Researcher: What is the target?

Modeller: It is rho guanine nucleotide exchange factor 6-like isoform X1 from the coral Acropora digitifera, possibly just one domain of it. The site is a mostly helical surface, with some loops, that mixes hydrophobic and polar side chains.

Researcher: The target sequence is: MGLKPRQIVSWFVALGLLEQHQDTNDLELDSFLLDILKDGSLLCRLLNRLKPSTINKIYQERVTEEQRADNITSFLRACQELQLKDDEIFCPTDLDSPESFPRVLQTLDSLENVATGLCNILIETCSDKKSSSYKSIKTQPNQINFAKLSPT

The starting design, an 89-residue minibinder, is: SQEQQDLRAETIIDSLLFLFFRKTIKSGGEYPSTIEAYEIRMEAGKKVARENPKASVKEIIKKLLEELEKLGKPSQKSFAKFLREVLAQ

Modelled complex:
């Protein structure tokens, strides 16, 4: 069982991407999330916070449909570069309807798991020079130095 | 450069905040942070990184904790405790 909609909102708040809003009830969270994610900009900003400079152009404010498509494409390409599997990554049209929202949640849940690995590697390099736990993470071919590469 | 140090600070701060978020959620708590609290943490992190361009991640975390304790704001108390736990590992 992956992240719940409330936890995804909390994730955005934790990174300063969203102000906490206390009036949104659980019944409205799916539509609230779809609304704030629909232009793709918030997704791109989240990705760049997890791995800086991954997406070099993010369209924000009064986003056109072409700019929306570019945002979403950039986000999905970045997910592939972070080694999310194709069956974990939503399609652009999945943002258009509540019926497809579980696909979006699956992608964000997979991304959260990748983010946990990246953050642990960064922080654990400061606390212990023994390589046992770090080596199991570091032996994966899609390691940390993606920060300077931009897909777009 | 200052841009490189800001980016480095952003990476470190965002990673710490994410791990702090996960710890808070897994213990059954709510994450009561605000954009203001986030901005205080990020500005402190950028200041530390700019002043210490060759410092290790551990040194940045230590100095970040010092900066936040000096400010003494209640909004940073739980995060400062989390940083002490990170440094104790």
């Amino acid at each position: 069982m992956g992240l719940k909609p409330r936890q995804i909102v909390s994730w955005f708040v934790a990174l300063g991407l969203l102000e906490q809003h206390q009036d949104t009830n659980d019944l409205e969270l799916d539509s609230f999330l779809l609304d704030i994610l629909k232009d793709g900009s918030l997704l791109c900003r989240l990705l760049n916070r997890l791995k800086p400079s991954t997406i070099n152009k993010i369209y924000q404010e009064r986003v056109t449909e072409e700019q929306r498509a570019d945002n979403i494409t950039s986000f999905l390409r970045a997910c592939q570069e972070l080694q999310l599997k194709d069956d974990e990554i939503f399609c652009p049209t999945d943002l258009d309807s509540p019926e497809s929202f579980p696909r979006v949640l699956q992608t964000l849940d997979s991304l959260e798991n990748v983010a946990t690995g990246l953050c642990n590697i960064l922080i654990e390099t400061c606390s212990d020079k023994k390589s046992s736990s770090y080596k199991s993470i570091k032996t994966q071919p899609n390691q940390i130095n993606f920060a300077k590469l931009s897909p777009t | 450069s200052q841009e490189q140090q800001d980016l480095r600070a952003e990476t470190i701060i965002d990673s710490l905040l994410f791990l702090f978020f996960r710890k808070t959620i897994k213990s059954g708590g709510e994450y009561p942070s605000t954009i203001e609290a986030y901005e205080i943490r990020m500005e402190a992190g950028k200041k530390v990184a700019r002043e210490n361009p060759k410092a290790s991640v551990k040194e940045i975390i230590k100095k970040l904790l010092e900066e936040l304790e000096k400010l003494g704001k209640p909004s940073q108390k739980s995060f400062a405790k989390f940083l002490r736990e990170v440094l104790a590992q």

What kind of evidence is there?

Modeller: All structures and outcomes are computed, not measured, with each change judged by how a model scores the predicted interface. Every mutant is built on the incumbent, the best design so far, and compared with it.

Researcher: What do S15A and F21Y do together in the binder's first helix?

Modeller: The mutant is superior by the score and becomes the incumbent. Ala15 keeps serine's contact with the target's Cys119 and adds Ile123, which binder Ile61 now also meets. Tyr21 retains phenylalanine's packing on the target's Ser10, Trp11 and Ala14, adds Glu112, and hydrogen-bonds to Glu112 and the Gln7 backbone. Alanine suits a helix facing nonpolar residues, and tyrosine suits polar neighbors, but their contributions cannot be separated.

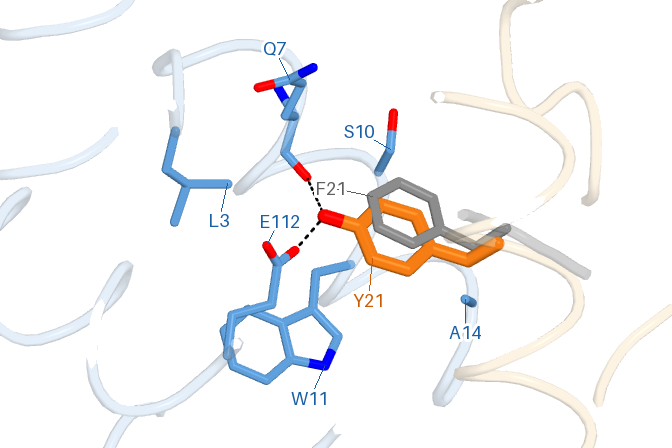
F21Y with target Leu3, Gln7, Ser10, Trp11, Ala14 and Glu112; in close-ups the old side chain is gray, the new one orange and target residues blue. Dashes in these pictures mark polar contacts in a single prediction; only those that persist from model to model count as bonds in the text.

Researcher: And Y21W, at that same position?

Modeller: The modelled interaction gets far stronger, so tryptophan is carried forward. Both tyrosine hydrogen bonds go, but Trp21 bonds to the target's Ser10 and reaches Leu3 while still lying against Ser10, Trp11, Ala14 and Glu112. Binder Arg22 shifts its packing from the target's Glu112 to Thr116. The larger ring probably fills this spot more completely while still offering a hydrogen-bond donor.

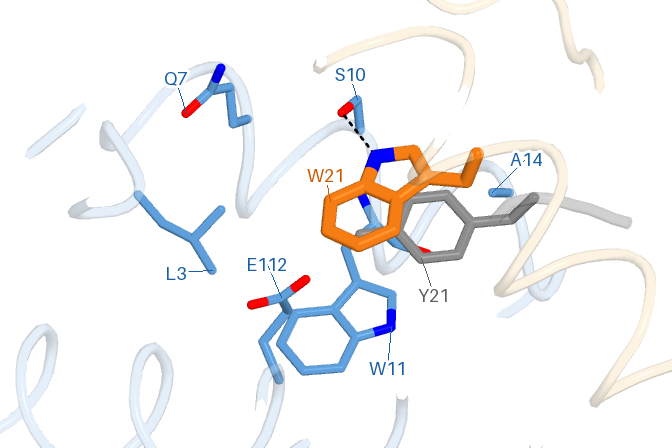
Y21W beside target Leu3, Gln7, Ser10, Trp11, Ala14 and Glu112.

Researcher: What about L7E, early in the first helix?

Modeller: It is predicted to be tolerated, with no gain, and is not kept. Binder Leu7 only grazes the target's Pro52, and glutamate makes no lasting contact, so there seems little to lose.

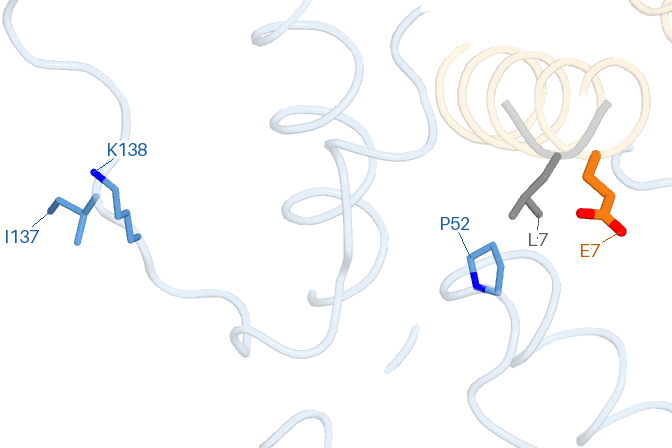
L7E with target Pro52, Ile137 and Lys138.

Researcher: How does K54N fare, in a binder loop?

Modeller: The score is about the same, and the incumbent stays. Neither lysine nor asparagine engages the target steadily, which probably explains why removing the charge matters so little.

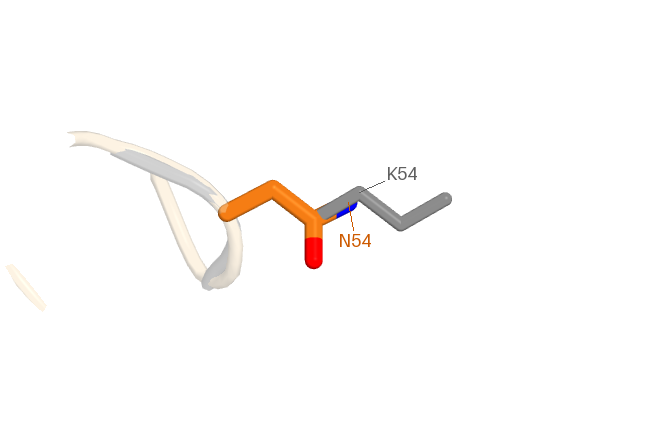
K54N, with no target residue near enough to draw.

Researcher: What happens with V86E in the fourth helix?

Modeller: The mutant is about as likely to bind, by the model, and is set aside. Valine skims the target's Ile123, and glutamate skims Thr125 instead. So marginal a position apparently accepts either a nonpolar or a charged side chain.

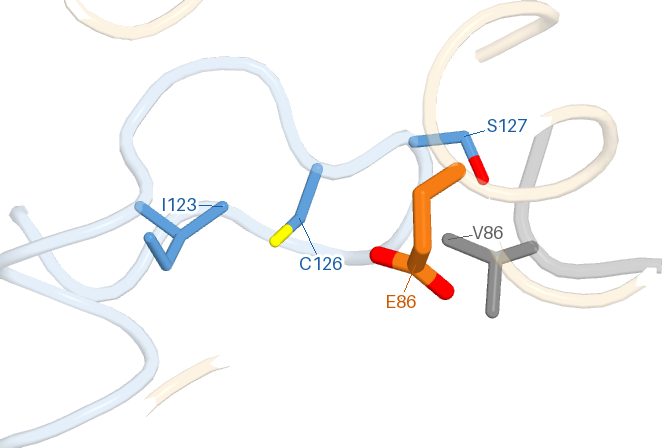
V86E near target Ile123, Cys126 and Ser127.

Researcher: Take L17V in the first helix with K58W in the third.

Modeller: The pair is computed to be neutral, and neither change is kept. Val17 rests on the target's Ala14 and Leu15, which leucine only brushed. Trp58 keeps lysine's contact with the target's Cys126 and adds Ser127. The extra packing brings no net benefit, though opposing effects could be cancelling.

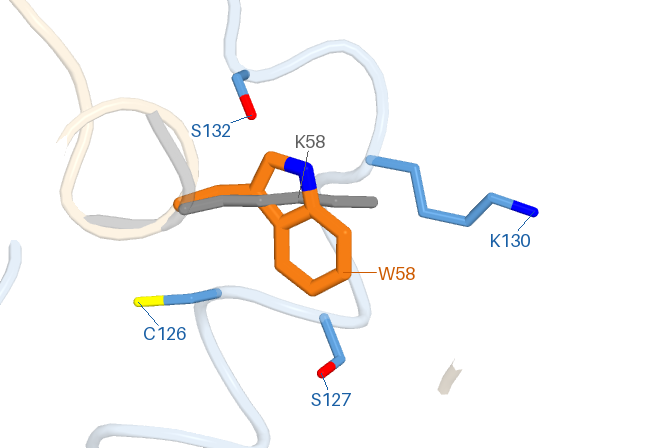
K58W with target Cys126, Ser127, Lys130 and Ser132, the old binder overlaid on the new pose.

Researcher: What does F18Y do in the first helix?

Modeller: It is predicted to be severely damaging, so phenylalanine stays. Both rings sit against the target's Trp11, Glu112, Ala115, Thr116 and Cys119, and tyrosine even adds hydrogen bonds to Thr116 and to Glu112, including its backbone. The contacts alone do not explain the loss. One possibility is that the hydroxyl crowds a snug pocket, or costs more to strip of water than its bonds repay.

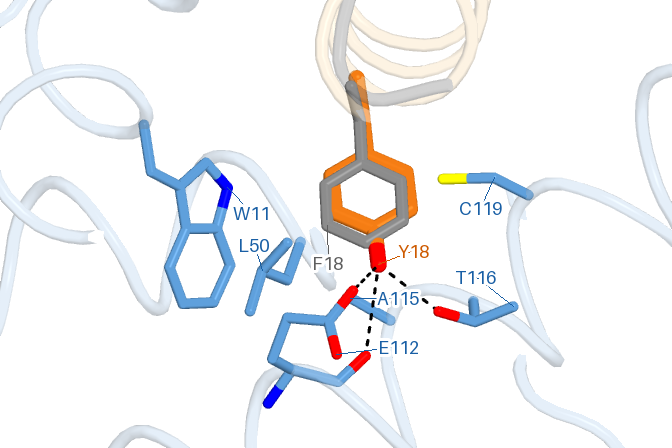
F18Y among target Trp11, Leu50, Glu112, Ala115, Thr116 and Cys119.

Researcher: And the neighboring changes L16W and L17E?

Modeller: This mutant is far inferior by the score and is dropped. Leu16 meets the target's Ile123, whereas Trp16 spreads across Leu122, Ile123 and Cys126. Glu17, like leucine, hardly reaches the target's Ala14 and Leu15. Elsewhere, binder Ala15 loses Cys119, Arg8 and Thr11 pick up the target's Leu149, and Trp21 picks up Gln7. The bulky ring may displace the helix, or the charge may sit badly beside nonpolar residues; either change could be responsible.

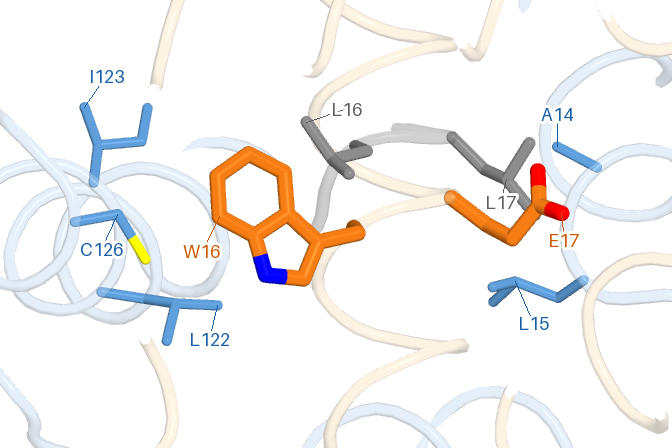
L16W and L17E with target Ala14, Leu15, Leu122, Ile123 and Cys126.

Researcher: What comes of Y31F, in the loop after the first helix?

Modeller: The modelled interaction is essentially unchanged, so tyrosine remains. In the incumbent it lightly touches the target's Ser10 and Gln20, while phenylalanine settles on Ala14. Binder Gln4 also gains the target's Pro151. The hydroxyl appears dispensable here.

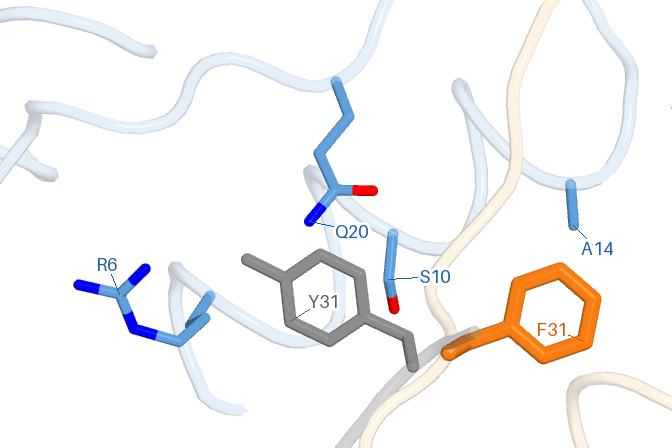
Y31F with target Arg6, Ser10, Ala14 and Gln20.

Researcher: How about L7I, in the first helix?

Modeller: The score hardly moves, and leucine stays. Isoleucine gives up the faint touch on the target's Pro52. As with glutamate, losing that contact seems to cost nothing.

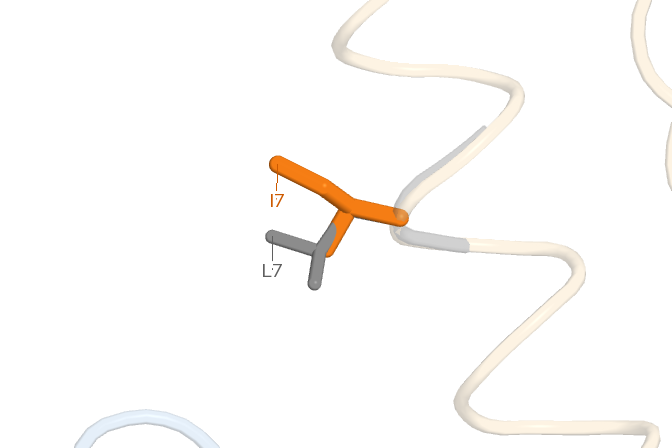
L7I, with the old binder overlaid on the new pose and no target residue near enough to draw.

Researcher: And E36Q in the second helix?

Modeller: It is computed to make no real difference and is not adopted. Neither the acid nor its amide has a stable partner on the target, so the charge here probably plays little part in the interface.

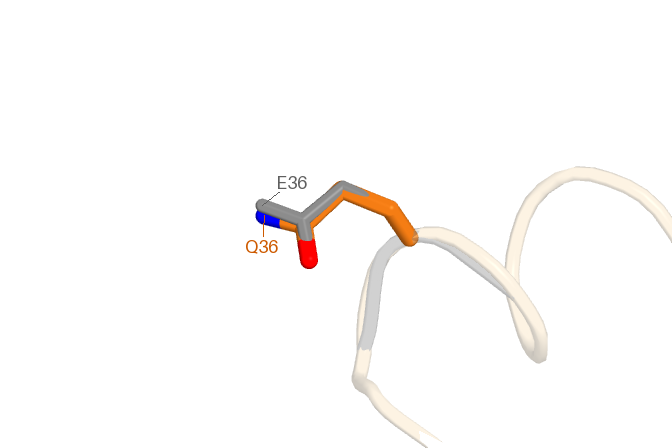
E36Q, with the old binder overlaid on the new pose and no target residue in range.

Researcher: What about D14N in the first helix?

Modeller: That change is predicted to be advantageous, and the mutant becomes the incumbent. Aspartate forms a salt bridge with the target's Arg49; asparagine loses it but still leans on that arginine. Binder Leu7 also closes onto the target's Pro52. The contacts give no clear reason for the gain, though a neutral amide may be cheaper to bury than a carboxylate.

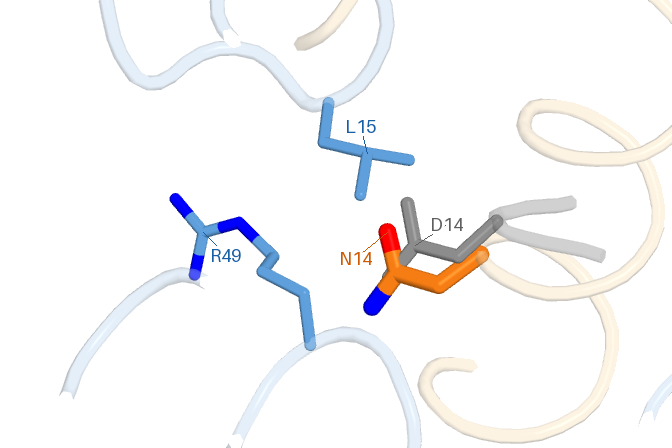
D14N beside target Leu15 and Arg49.

Researcher: What does R22Y do, farther along that helix?

Modeller: The mutant is less likely to bind, by the model, so arginine is retained. Arg22 makes a salt bridge with the target's Glu112 and both touches and hydrogen-bonds to Thr116. Tyrosine merely lies against Glu112, and binder Ile25 loses the target's Gln7. A long, positive side chain seems to match this acid and hydroxyl better than a ring does.

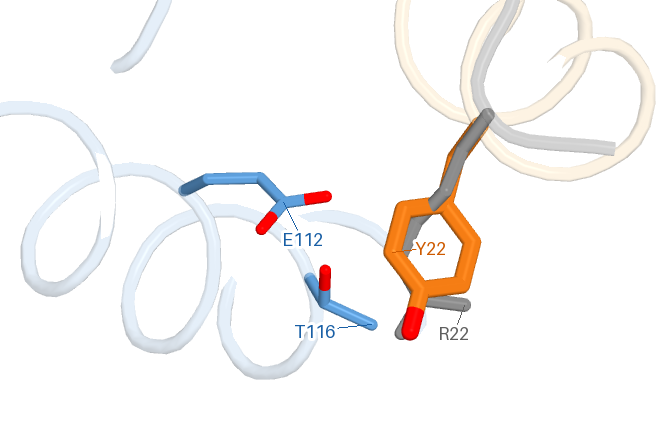
R22Y with target Glu112 and Thr116.

Researcher: How does K62E fare in the third helix?

Modeller: It is level with the incumbent by the score and is not kept. Neither residue holds a contact with the target, which is presumably why even reversing the charge goes unnoticed.

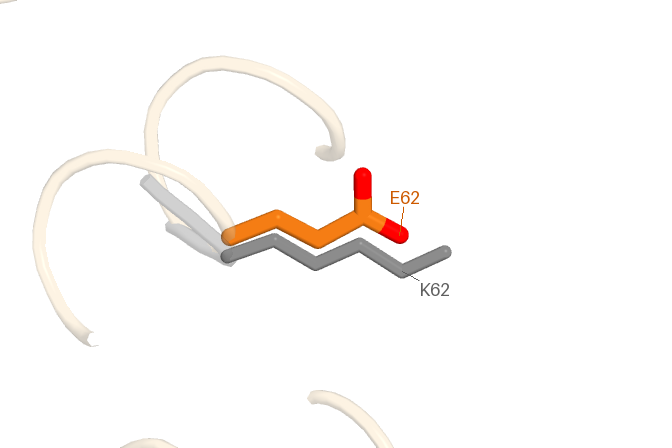
K62E, with no target residue close enough to show.

Researcher: What does L7E do now that the binder carries Asn14?

Modeller: Again it is predicted to be tolerated without benefit, and leucine stays. This time both side chains lie against the target's Pro52. Whether or not that contact forms, the position seems indifferent to the substitutions tried.

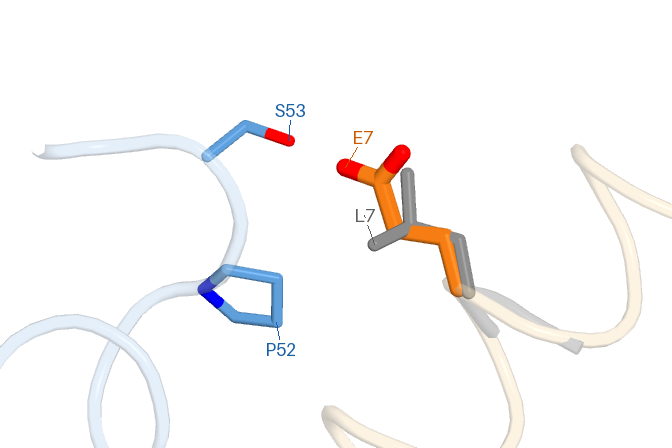
L7E near target Pro52 and Ser53.

Researcher: What about L19V in the first helix with Y38D in the second?

Modeller: The pair is computed to be highly unfavorable and is discarded. In the incumbent, Leu19 covers the target's Cys119 and Ile123, while Tyr38 lies on Leu15, Gly16 and Arg49 and hydrogen-bonds to Arg49. The model cannot place the mutant reliably, so its contacts are unknown. Both changes shorten a side chain and plausibly remove packing, but the blame cannot be divided.

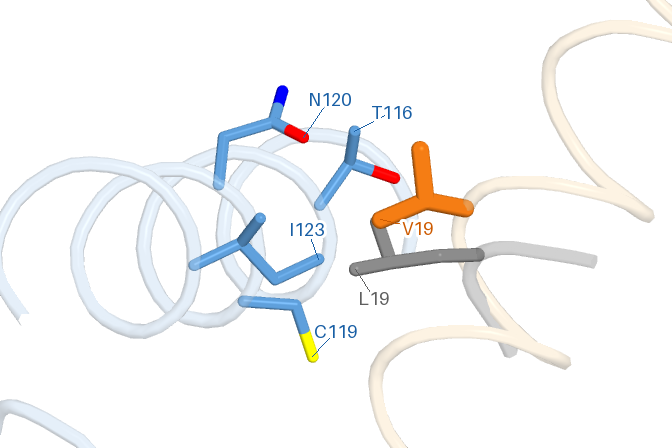
L19V with target Thr116, Cys119, Asn120 and Ile123.

Researcher: And Y31R, in the binder's loop?

Modeller: The modelled interaction is neither stronger nor weaker, and the incumbent stands. Tyr31 now rests on the target's Ala14, whereas arginine just reaches Gln20 and Gln22. Binder Trp21 and Lys26 gain the target's Gln7 as Ile25 loses it, and Lys26 also meets Glu112. With phenylalanine neutral too, this position looks permissive.

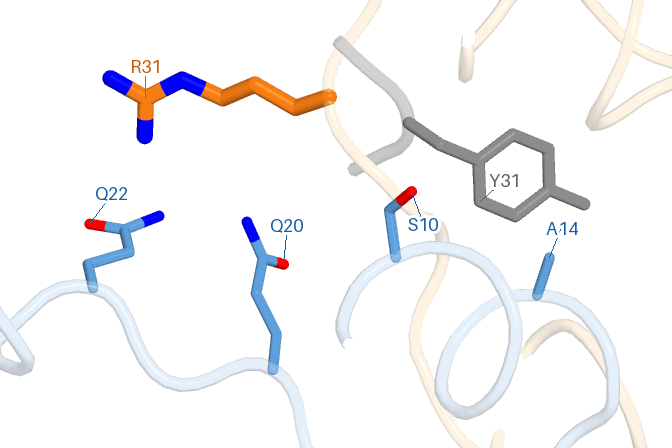
Y31R with target Ser10, Ala14, Gln20 and Gln22.

Researcher: Which design is best overall?

Modeller: The one carrying D14N, S15A and F21W, the last reached through tyrosine. It is far superior to the start by the score, and its interface is predicted with confidence.

Its sequence is: SQEQQDLRAETIINALLFLFWRKTIKSGGEYPSTIEAYEIRMEAGKKVARENPKASVKEIIKKLLEELEKLGKPSQKSFAKFLREVLAQ

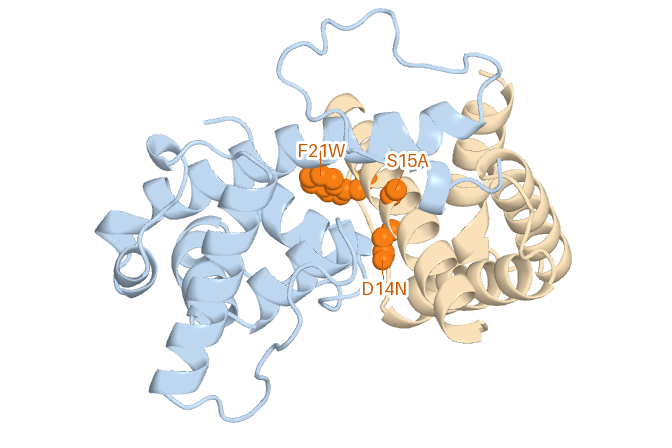
The final complex, with the target pale blue, the binder pale orange and side chains that differ from the start as orange spheres.

Researcher: So what does this target want from a binder?

Modeller: The predictions favor a first helix that carries most of the interface. Tryptophan at binder position 21 covers the target's Leu3, Ser10, Trp11 and Ala14. Phenylalanine at 18 fits among the target's Trp11, Leu50, Ala115 and Cys119, and arginine at 22 pairs with Glu112 and Thr116. At 14, neutral asparagine is preferred to aspartate beside the target's Arg49.

They also favor keeping binder Ala15, Leu16 and Leu19 over the target's Cys119 and Ile123, and Tyr38 by Leu15 and Arg49, although these positions were only changed in pairs. Binder positions 7, 31, 36, 54, 62 and 86 accept the changes tried but gain nothing.

By the model, the things to avoid are tyrosine at 18 or 22, L16W with L17E, and L19V with Y38D. Extra hydrogen bonds or contacts are no guarantee of stronger predicted binding here; each side chain has to suit its surroundings.